# Editing a minibinder against a Flavobacteriaceae thioredoxin

A phenylalanine on a surface loop was the most distinctive residue of this site on thioredoxin 1 from Flavobacteriaceae, an aromatic ring amid small, polar and charged neighbours. The binder was a 71-residue miniprotein. Nothing was measured in a lab: structures and outcomes alike were computed.

Target sequence: MNIKNTIASANQLDKVLKENLAVLLYFKTNSCIVGEAVEPKVVELLASYFPKIKSYSVDMETNADITAKYTAFVEPTVILFFDGKETIKKSRSFSIEELKQVIDRPYQLIFN

Starting binder: SLEEFAKELEKIAKELGYEGVEEEENYFVVSNKEKGLRIKIPKKVLEYLSKKEKDLKKIVKTLKEAIKLAQ

A model of the two together, with the target as the first chain:
Amino acid sequence: MNIKNTIASANQLDKVLKENLAVLLYFKTNSCIVGEAVEPKVVELLASYFPKIKSYSVDMETNADITAKYTAFVEPTVILFFDGKETIKKSRSFSIEELKQVIDRPYQLIFN
Amino acid sequence: SLEEFAKELEKIAKELGYEGVEEEENYFVVSNKEKGLRIKIPKKVLEYLSKKEKDLKKIVKTLKEAIKLAQ
């Protein structure tokens, strides 16, 4: 299962970051890739361990301004924001276990 | 231009130890098959950057930093 919500504009993203304490952006392209998909594993990670994080996908091509602003040039790129501040950025060479480990501390701090 | 970006990406690829740059319809692809690394850079993002920044060297620096982060 992939991330259901999408970011379609910089204005929408600004609102999402202002209104939510914890946000995950998943940057991707619309190309079909034969093989293992990372996105469903990220969804499972958040549902199982970090349910208060709001997740959104970002199409890198149609949101070139956002992609450039956050330098998310490599598919996939995952960016975590806590209290509206970019805290974690991982691209391509991360494992789900690595992602879990880096998210845990800031998540616990902001949500206790 | 996209041609200038392709030339600059080739320089970055060589500098960082990548094999080279391939061009697809919507992407430049920087690859190193020995390391199993494949980085896709959307052409639309490069076009957007060229509208916002006139200094090609600043754009190249940004691309290089992003590619280093992905390693």

That phenylalanine, target F73, initially lay against the binder's V45 and L49 in helix 2 and T62, L63 and A66 in helix 3. To one side, binder Y27 and K44 met target E61. To the other, binder L69 and A70 reached target K89, V74 and S93. Each mutant was made from the best design so far, the incumbent, and compared with it.

## E19D

Were the binder to take on E19D, the predicted result would be no change in binding. This strand 1 position had no steady contact with the target as either glutamate or aspartate. Binder Y27 stopped packing against target E61, at no evident cost. The starting design remained the incumbent.

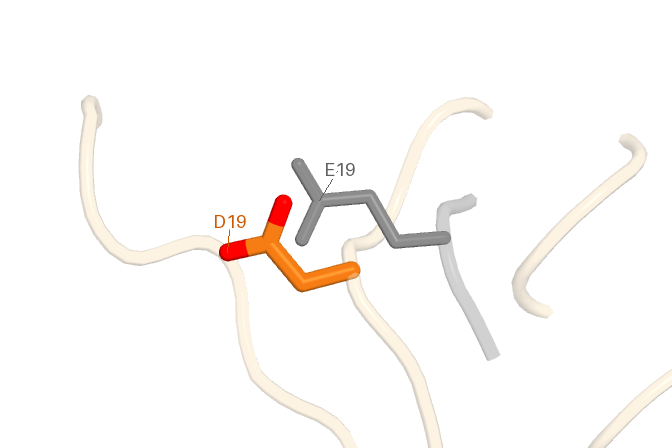
Binder edit E19D, with the old side chain gray and the new one orange; target residues, blue in close-ups, are too distant to be drawn here. In every panel, a dashed line is a polar contact in that particular model; the text follows the consensus of the predictions, so the two can differ.

## G36K + L37Q + Q71L

With G36K + L37Q + Q71L, the binder was predicted to rank alongside the incumbent. In strand 3, position 36 lost its faint contact with target R92, while position 37 still only brushed it. Binder residue 71 grazed target S93 before and after. These positions seemed too peripheral for the substitutions to matter, and none was kept.

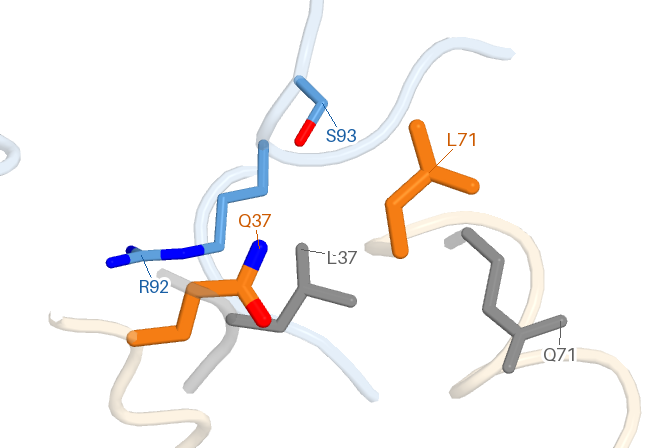
Binder edits Q71L and L37Q, with target R92 and S93.

## N26R + K40R + L49A

In the presence of N26R + K40R + L49A, modelled binding appeared enhanced. Loop residue N26 had only grazed target E61, whereas the longer, positive arginine formed a salt bridge with it. In strand 3, R40 replaced the lysine's glancing contacts with a hydrogen bond to target S31. A49 gave up the leucine's packing on target A68 and F73, but binder L46 now reached the ring.

The salt bridge was a plausible source of the gain, though no edit was tested alone. All three passed into the new incumbent.

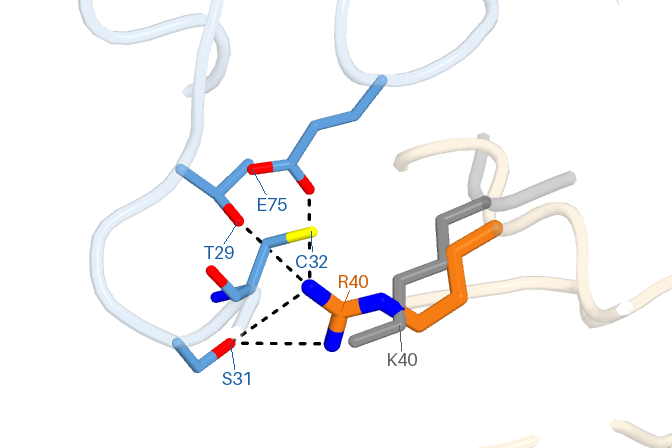
Binder edit K40R, with target T29, S31, C32 and E75.

## P42N + L63D + L69I

What P42N + L63D + L69I did, basically, was reduce predicted binding sharply. The mutant could not be placed reliably on the target, so its contacts were unknown. In the incumbent, P42 had rested on target M60, L63 on target F73, and L69 on target K89 and S91. Putting a carboxylate beside an aromatic ring may have been especially costly, but any of the edits could have contributed. They were discarded.

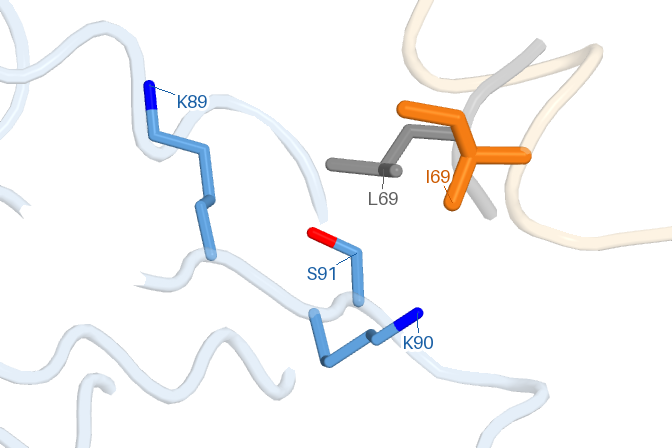
Binder edit L69I laid onto the earlier design's pose, with target K89, K90 and S91.

## V45M + Y48H + A49V

Had the binder adopted V45M + Y48H + A49V, the computed result would have been a large loss of binding. No dependable pose emerged. All three edits lay in helix 2, where V45 had nestled among target A64, T67, A68 and F73, Y48 had covered target A64, D65 and A68, and A49 had skimmed target A68. Larger side chains at 45 and 49 may have crowded this close fit. The incumbent stood.

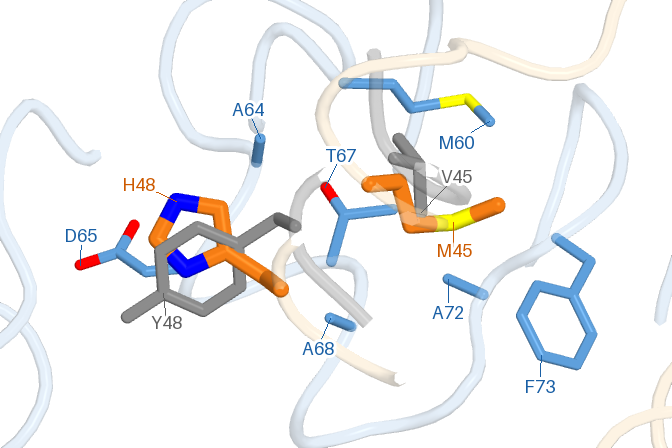
Binder edits V45M and Y48H, with target residues including M60, A64, D65, T67, A68 and F73.

## Y48N

With Y48N, the binder likely ranked level with the incumbent in predicted binding. Asparagine still packed against target A64 and D65, although it no longer reached A68. An aromatic ring therefore seemed dispensable here, hinting that the previous mutant's trouble lay more at 45 or 49. The tyrosine stayed.

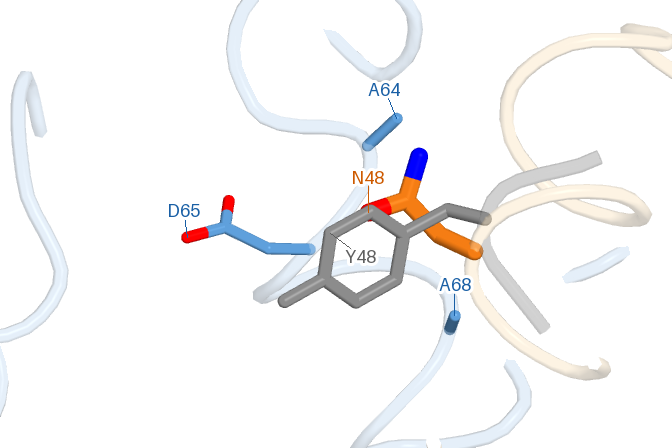
Binder edit Y48N, with target A64, D65 and A68.

## K44A

Under K44A, computed binding appeared unaffected. In the incumbent, this helix 2 lysine only grazed target E61 and A64, and alanine did the same. Binder Y27 also lost its hydrogen bond to target E61 without penalty. A positive charge that was merely near the acid apparently added little. The edit was not retained.

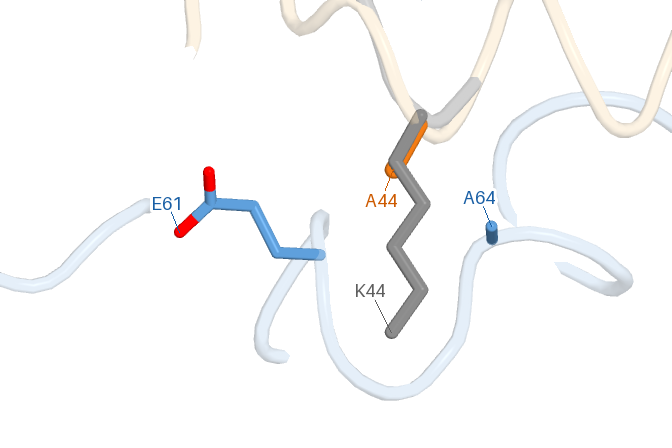
Binder edit K44A, with target E61 and A64.

## R26P + A49L + A70L

The effect of R26P + A49L + A70L was to cut predicted binding severely, leaving no trustworthy pose. Proline could not supply R26's salt bridge to target E61. A70, in helix 3, had sat against target V74 and R92 with a backbone hydrogen bond to S93, a close approach that leucine might obstruct. A49L merely restored the starting residue, making it the weakest suspect. None was carried forward.

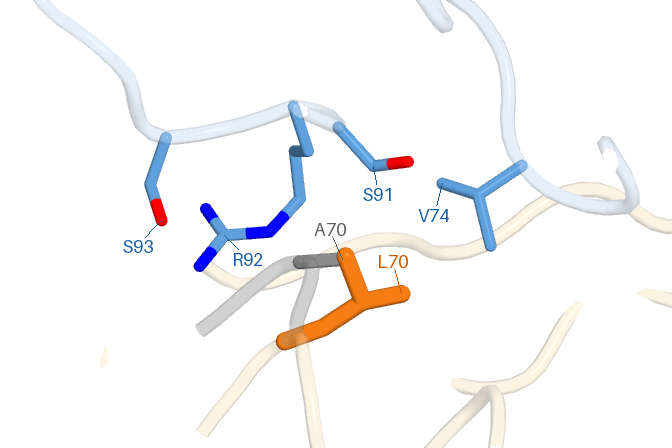
Binder edit A70L, with target V74, S91, R92 and S93.

## L46N + Y48L + Q71H

Were the binder given L46N + Y48L + Q71H, the expected result would be a steep loss of binding. Before the edits, L46 had packed on target F73, Y48 had lain along the target helix at A64, D65 and A68, and Q71 had made a backbone hydrogen bond to target S93. Afterwards, the complex could not be modelled with confidence. A polar asparagine may have suited the nonpolar patch poorly, but its share of the loss was unknown. The incumbent was unchanged.

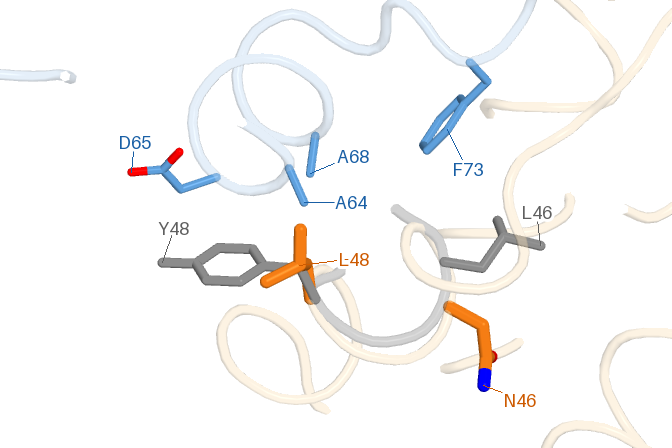
Binder edits Y48L and L46N laid onto the earlier design's pose, with target A64, D65, A68 and F73.

## I39F + P42Y + A49E

With I39F + P42Y + A49E, the binder was predicted to rank far below the incumbent. It too lacked a reliable pose. In strand 3, I39 had fitted against target V74 and P42 against target M60, and aromatic rings may have been too bulky for those places. Glutamate at 49 also brought a charge near the nonpolar target A68. The edits were dropped.

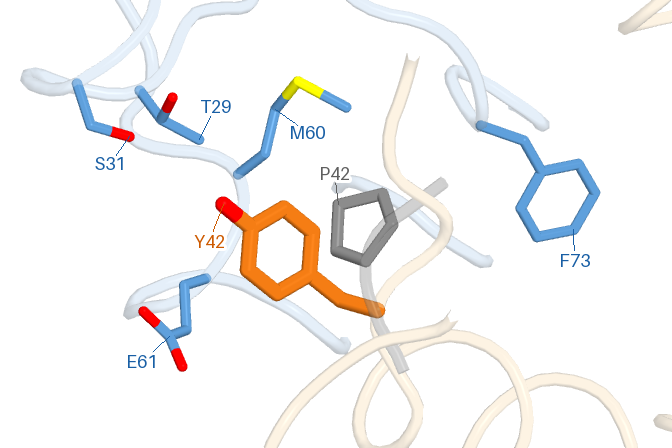
Binder edit P42Y, with target T29, S31, M60, E61 and F73.

## Y27R + A49P + L69K

In the presence of Y27R + A49P + L69K, predicted binding appeared diminished. Y27, in strand 2, had packed on and hydrogen-bonded to target E61, but arginine only skimmed target S31 despite its complementary charge. P49 pressed closer to target A68, though proline tends to distort helices. K69 traded packing on target K89 and S91 for a backbone hydrogen bond to S93, perhaps repelled by K89.

Binder A66 and A70 also lost their packing on target F73 and V74, respectively, suggesting that helix 3 had shifted. The incumbent held.

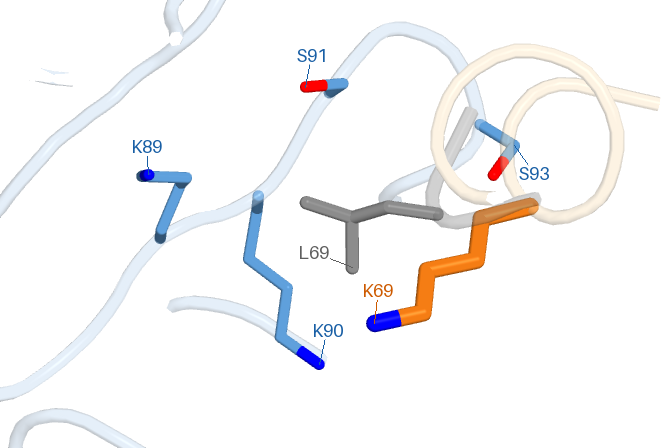
Binder edit L69K, with target K89, K90, S91 and S93.

## R38L

What R38L did, basically, was leave modelled binding as it was. This strand 3 residue made a backbone hydrogen bond to target R92 as either arginine or leucine. Such a bond can outlast a complete change of side-chain chemistry, which probably explained the tolerance. The arginine remained.

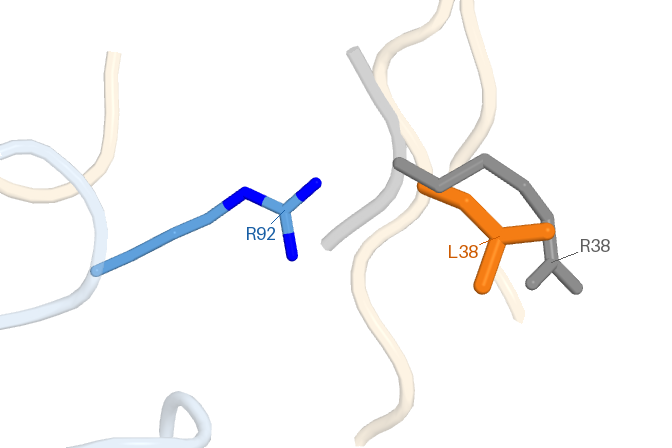
Binder edit R38L, with target R92.

## L46A + Q71V

Had the binder taken on L46A + Q71V, the predicted result would have been no clear change in binding. Position 46 let go of target F73, and position 71 lost its backbone hydrogen bond to target S93. Binder T62 and A66 also stopped packing on the ring, while A66 replaced A70 against target V74. The contacts did not explain why these losses cost so little, but neither L46 nor Q71 looked essential. Neither edit was kept.

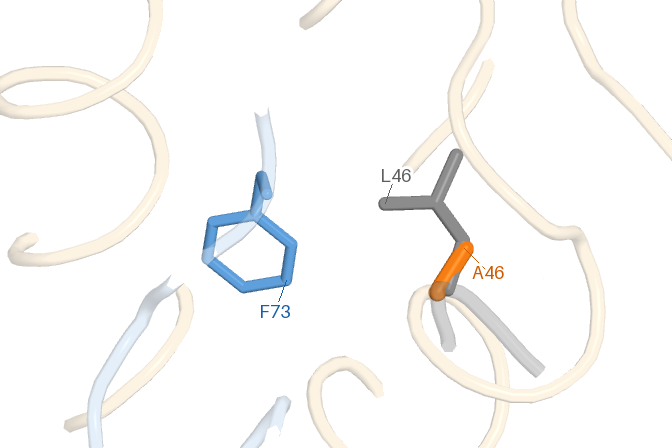
Binder edit L46A, with target F73.

## K44H + T62F

With K44H + T62F, the binder likely ranked below the incumbent in computed binding. H44 went beyond the lysine's light touch, packing on target E61 and hydrogen-bonding to its backbone, and binder Y27 gained a hydrogen bond to target S31. In helix 3, F62 kept the threonine's contact with target T71 but not with F73. The rigid ring may have fitted poorly, although the contacts left the cause unclear. The pair was set aside.

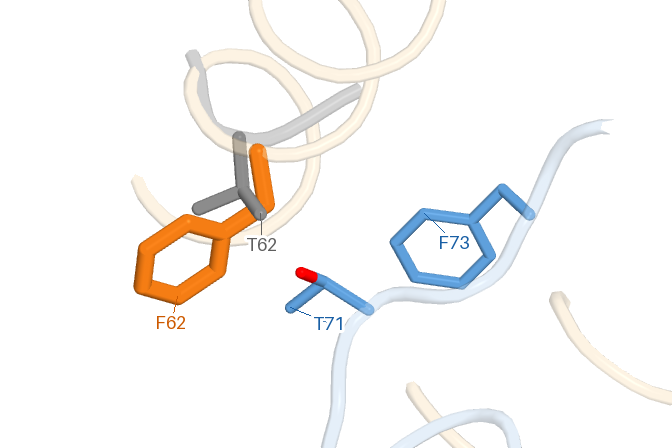
Binder edit T62F, with target T71 and F73.

## L37E

Under L37E, predicted binding appeared enhanced. Leucine and glutamate alike only brushed target R92, so no new contact accounted for the gain. Longer-range attraction between the acid and the arginine was a reasonable inference, consistent with the lack of improvement in the earlier mutant carrying neutral glutamine here. This mutant became the incumbent.

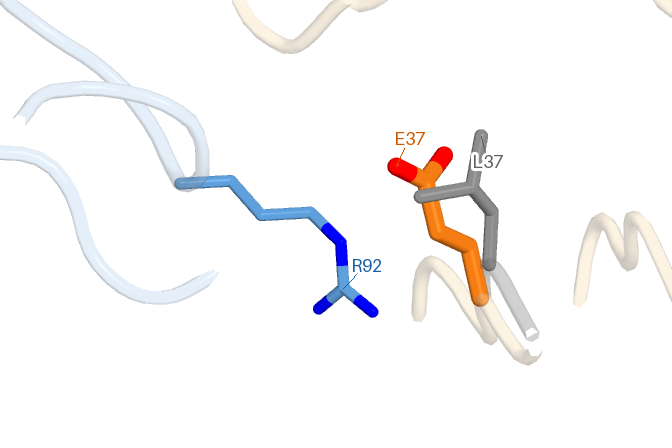
Binder edit L37E, with target R92.

## R40K + T62L

The effect of R40K + T62L was to boost computed binding greatly. The restored lysine gave up arginine's hydrogen bond to target S31 and engaged target E75 through a salt bridge and a backbone-to-backbone hydrogen bond. L62 packed on target T71 and, like phenylalanine before it, no longer on F73. Elsewhere, binder I41 settled on target F73, P42 reached target T29, and R26 bonded to the backbone of target N30, while R38 lost its bond to target R92.

K40 had only grazed target E75 in the starting design, so its new role apparently depended on the surrounding edits. Both changes were carried into the new incumbent.

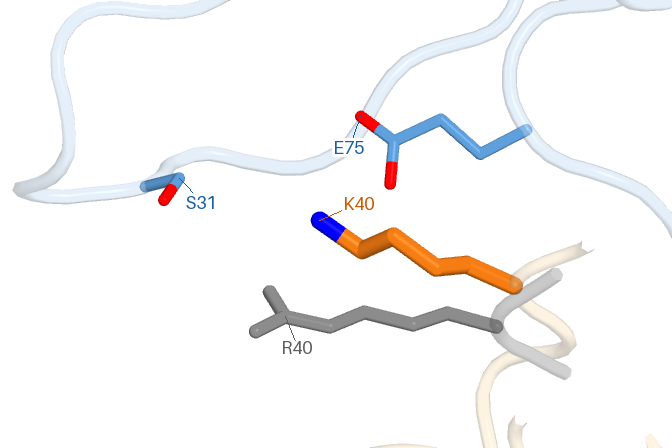
Binder edit R40K, with target S31 and E75.

## R38E + K40R + L62K

Were the binder to acquire R38E + K40R + L62K, the modelled result would be a loss of binding. E38 turned a faint contact with target R92 into a backbone hydrogen bond, and K62 still packed on target T71. R40 kept the backbone pairing with target E75 but lost the salt bridge, lying against target I33 instead. The contacts from binder R26 to target N30 and from P42 to target T29 also disappeared. The missing salt bridge was a plausible cause, though not an isolated one. The incumbent stayed.

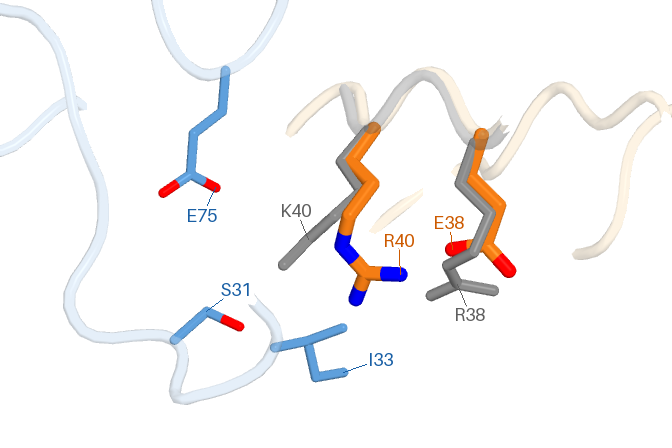
Binder edits K40R and R38E, with target S31, I33 and E75.

## L69A + A70N

With L69A + A70N, the binder was predicted to fall far below the incumbent. L69 had spread across target K89, K90 and S91, whereas alanine only skimmed S91 through S93. A70 had packed on target V74 and S91, with backbone hydrogen bonds to R92 and S93, whereas asparagine merely grazed target S93 and E98.

Binder Y18 gained a hydrogen bond to target R92, Y27 switched from target T29 to E61, and R26 lost its bond to target N30. The end of helix 3 had apparently come loose and shifted the whole pose. Both edits were rejected.

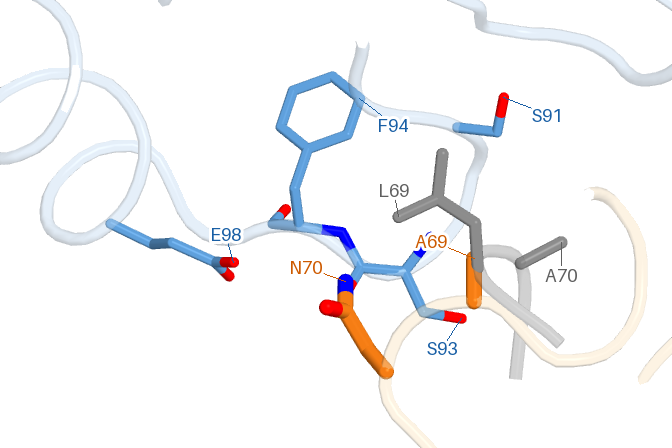
Binder edits A70N and L69A, with the old binder laid onto the new pose beside target S91, S93, F94 and E98.

## The overall best design

The best design was the incumbent established by R40K + T62L. It differed from the start by N26R + L37E + L49A + T62L, with position 40 back at lysine. It ranked far above the start in predicted binding, and its interface was modelled with confidence.

Final binder: SLEEFAKELEKIAKELGYEGVEEEERYFVVSNKEKGERIKIPKKVLEYASKKEKDLKKIVKLLKEAIKLAQ

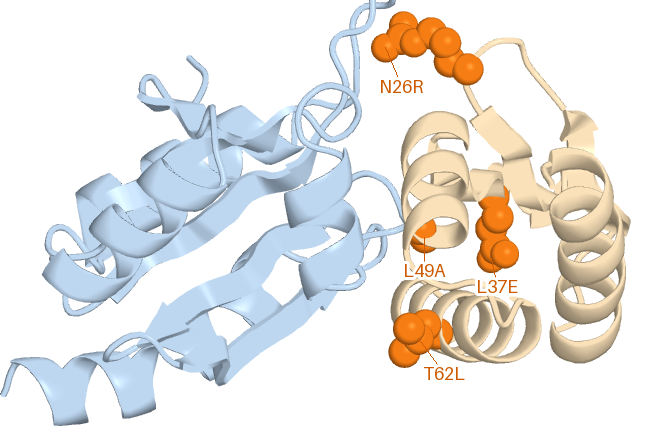
The final complex, with the target pale blue, the binder pale orange and the side chains that differ from the start as orange spheres.

## What this target wanted from a binder

The predictions favored nonpolar cover for target F73, supplied by binder I41, V45, L46, L63 and A66, although L46 could shrink to alanine. Beside these, I39 met target V74, P42 met target M60, and L62 met target T71. At the end of helix 3, they favored leucine at 69 along target K89 through S91 and a small alanine at 70, whose backbone could approach target R92 and S93.

Around that core, they favored complementary charges: arginine at 26 for target E61, lysine at 40 for target E75, and glutamate at 37 near target R92. Only the last was supported by an edit made alone. Binder positions 19, 38, 44 and 48 each tolerated a single substitution.

The changes to avoid were added bulk at binder 39, 42, 45 or 70, charge at 49 or 63, and replacement of P42 or L69. Each came with other edits, so these were cautions drawn from combinations predicted to bind less well, with no single edit shown to be responsible.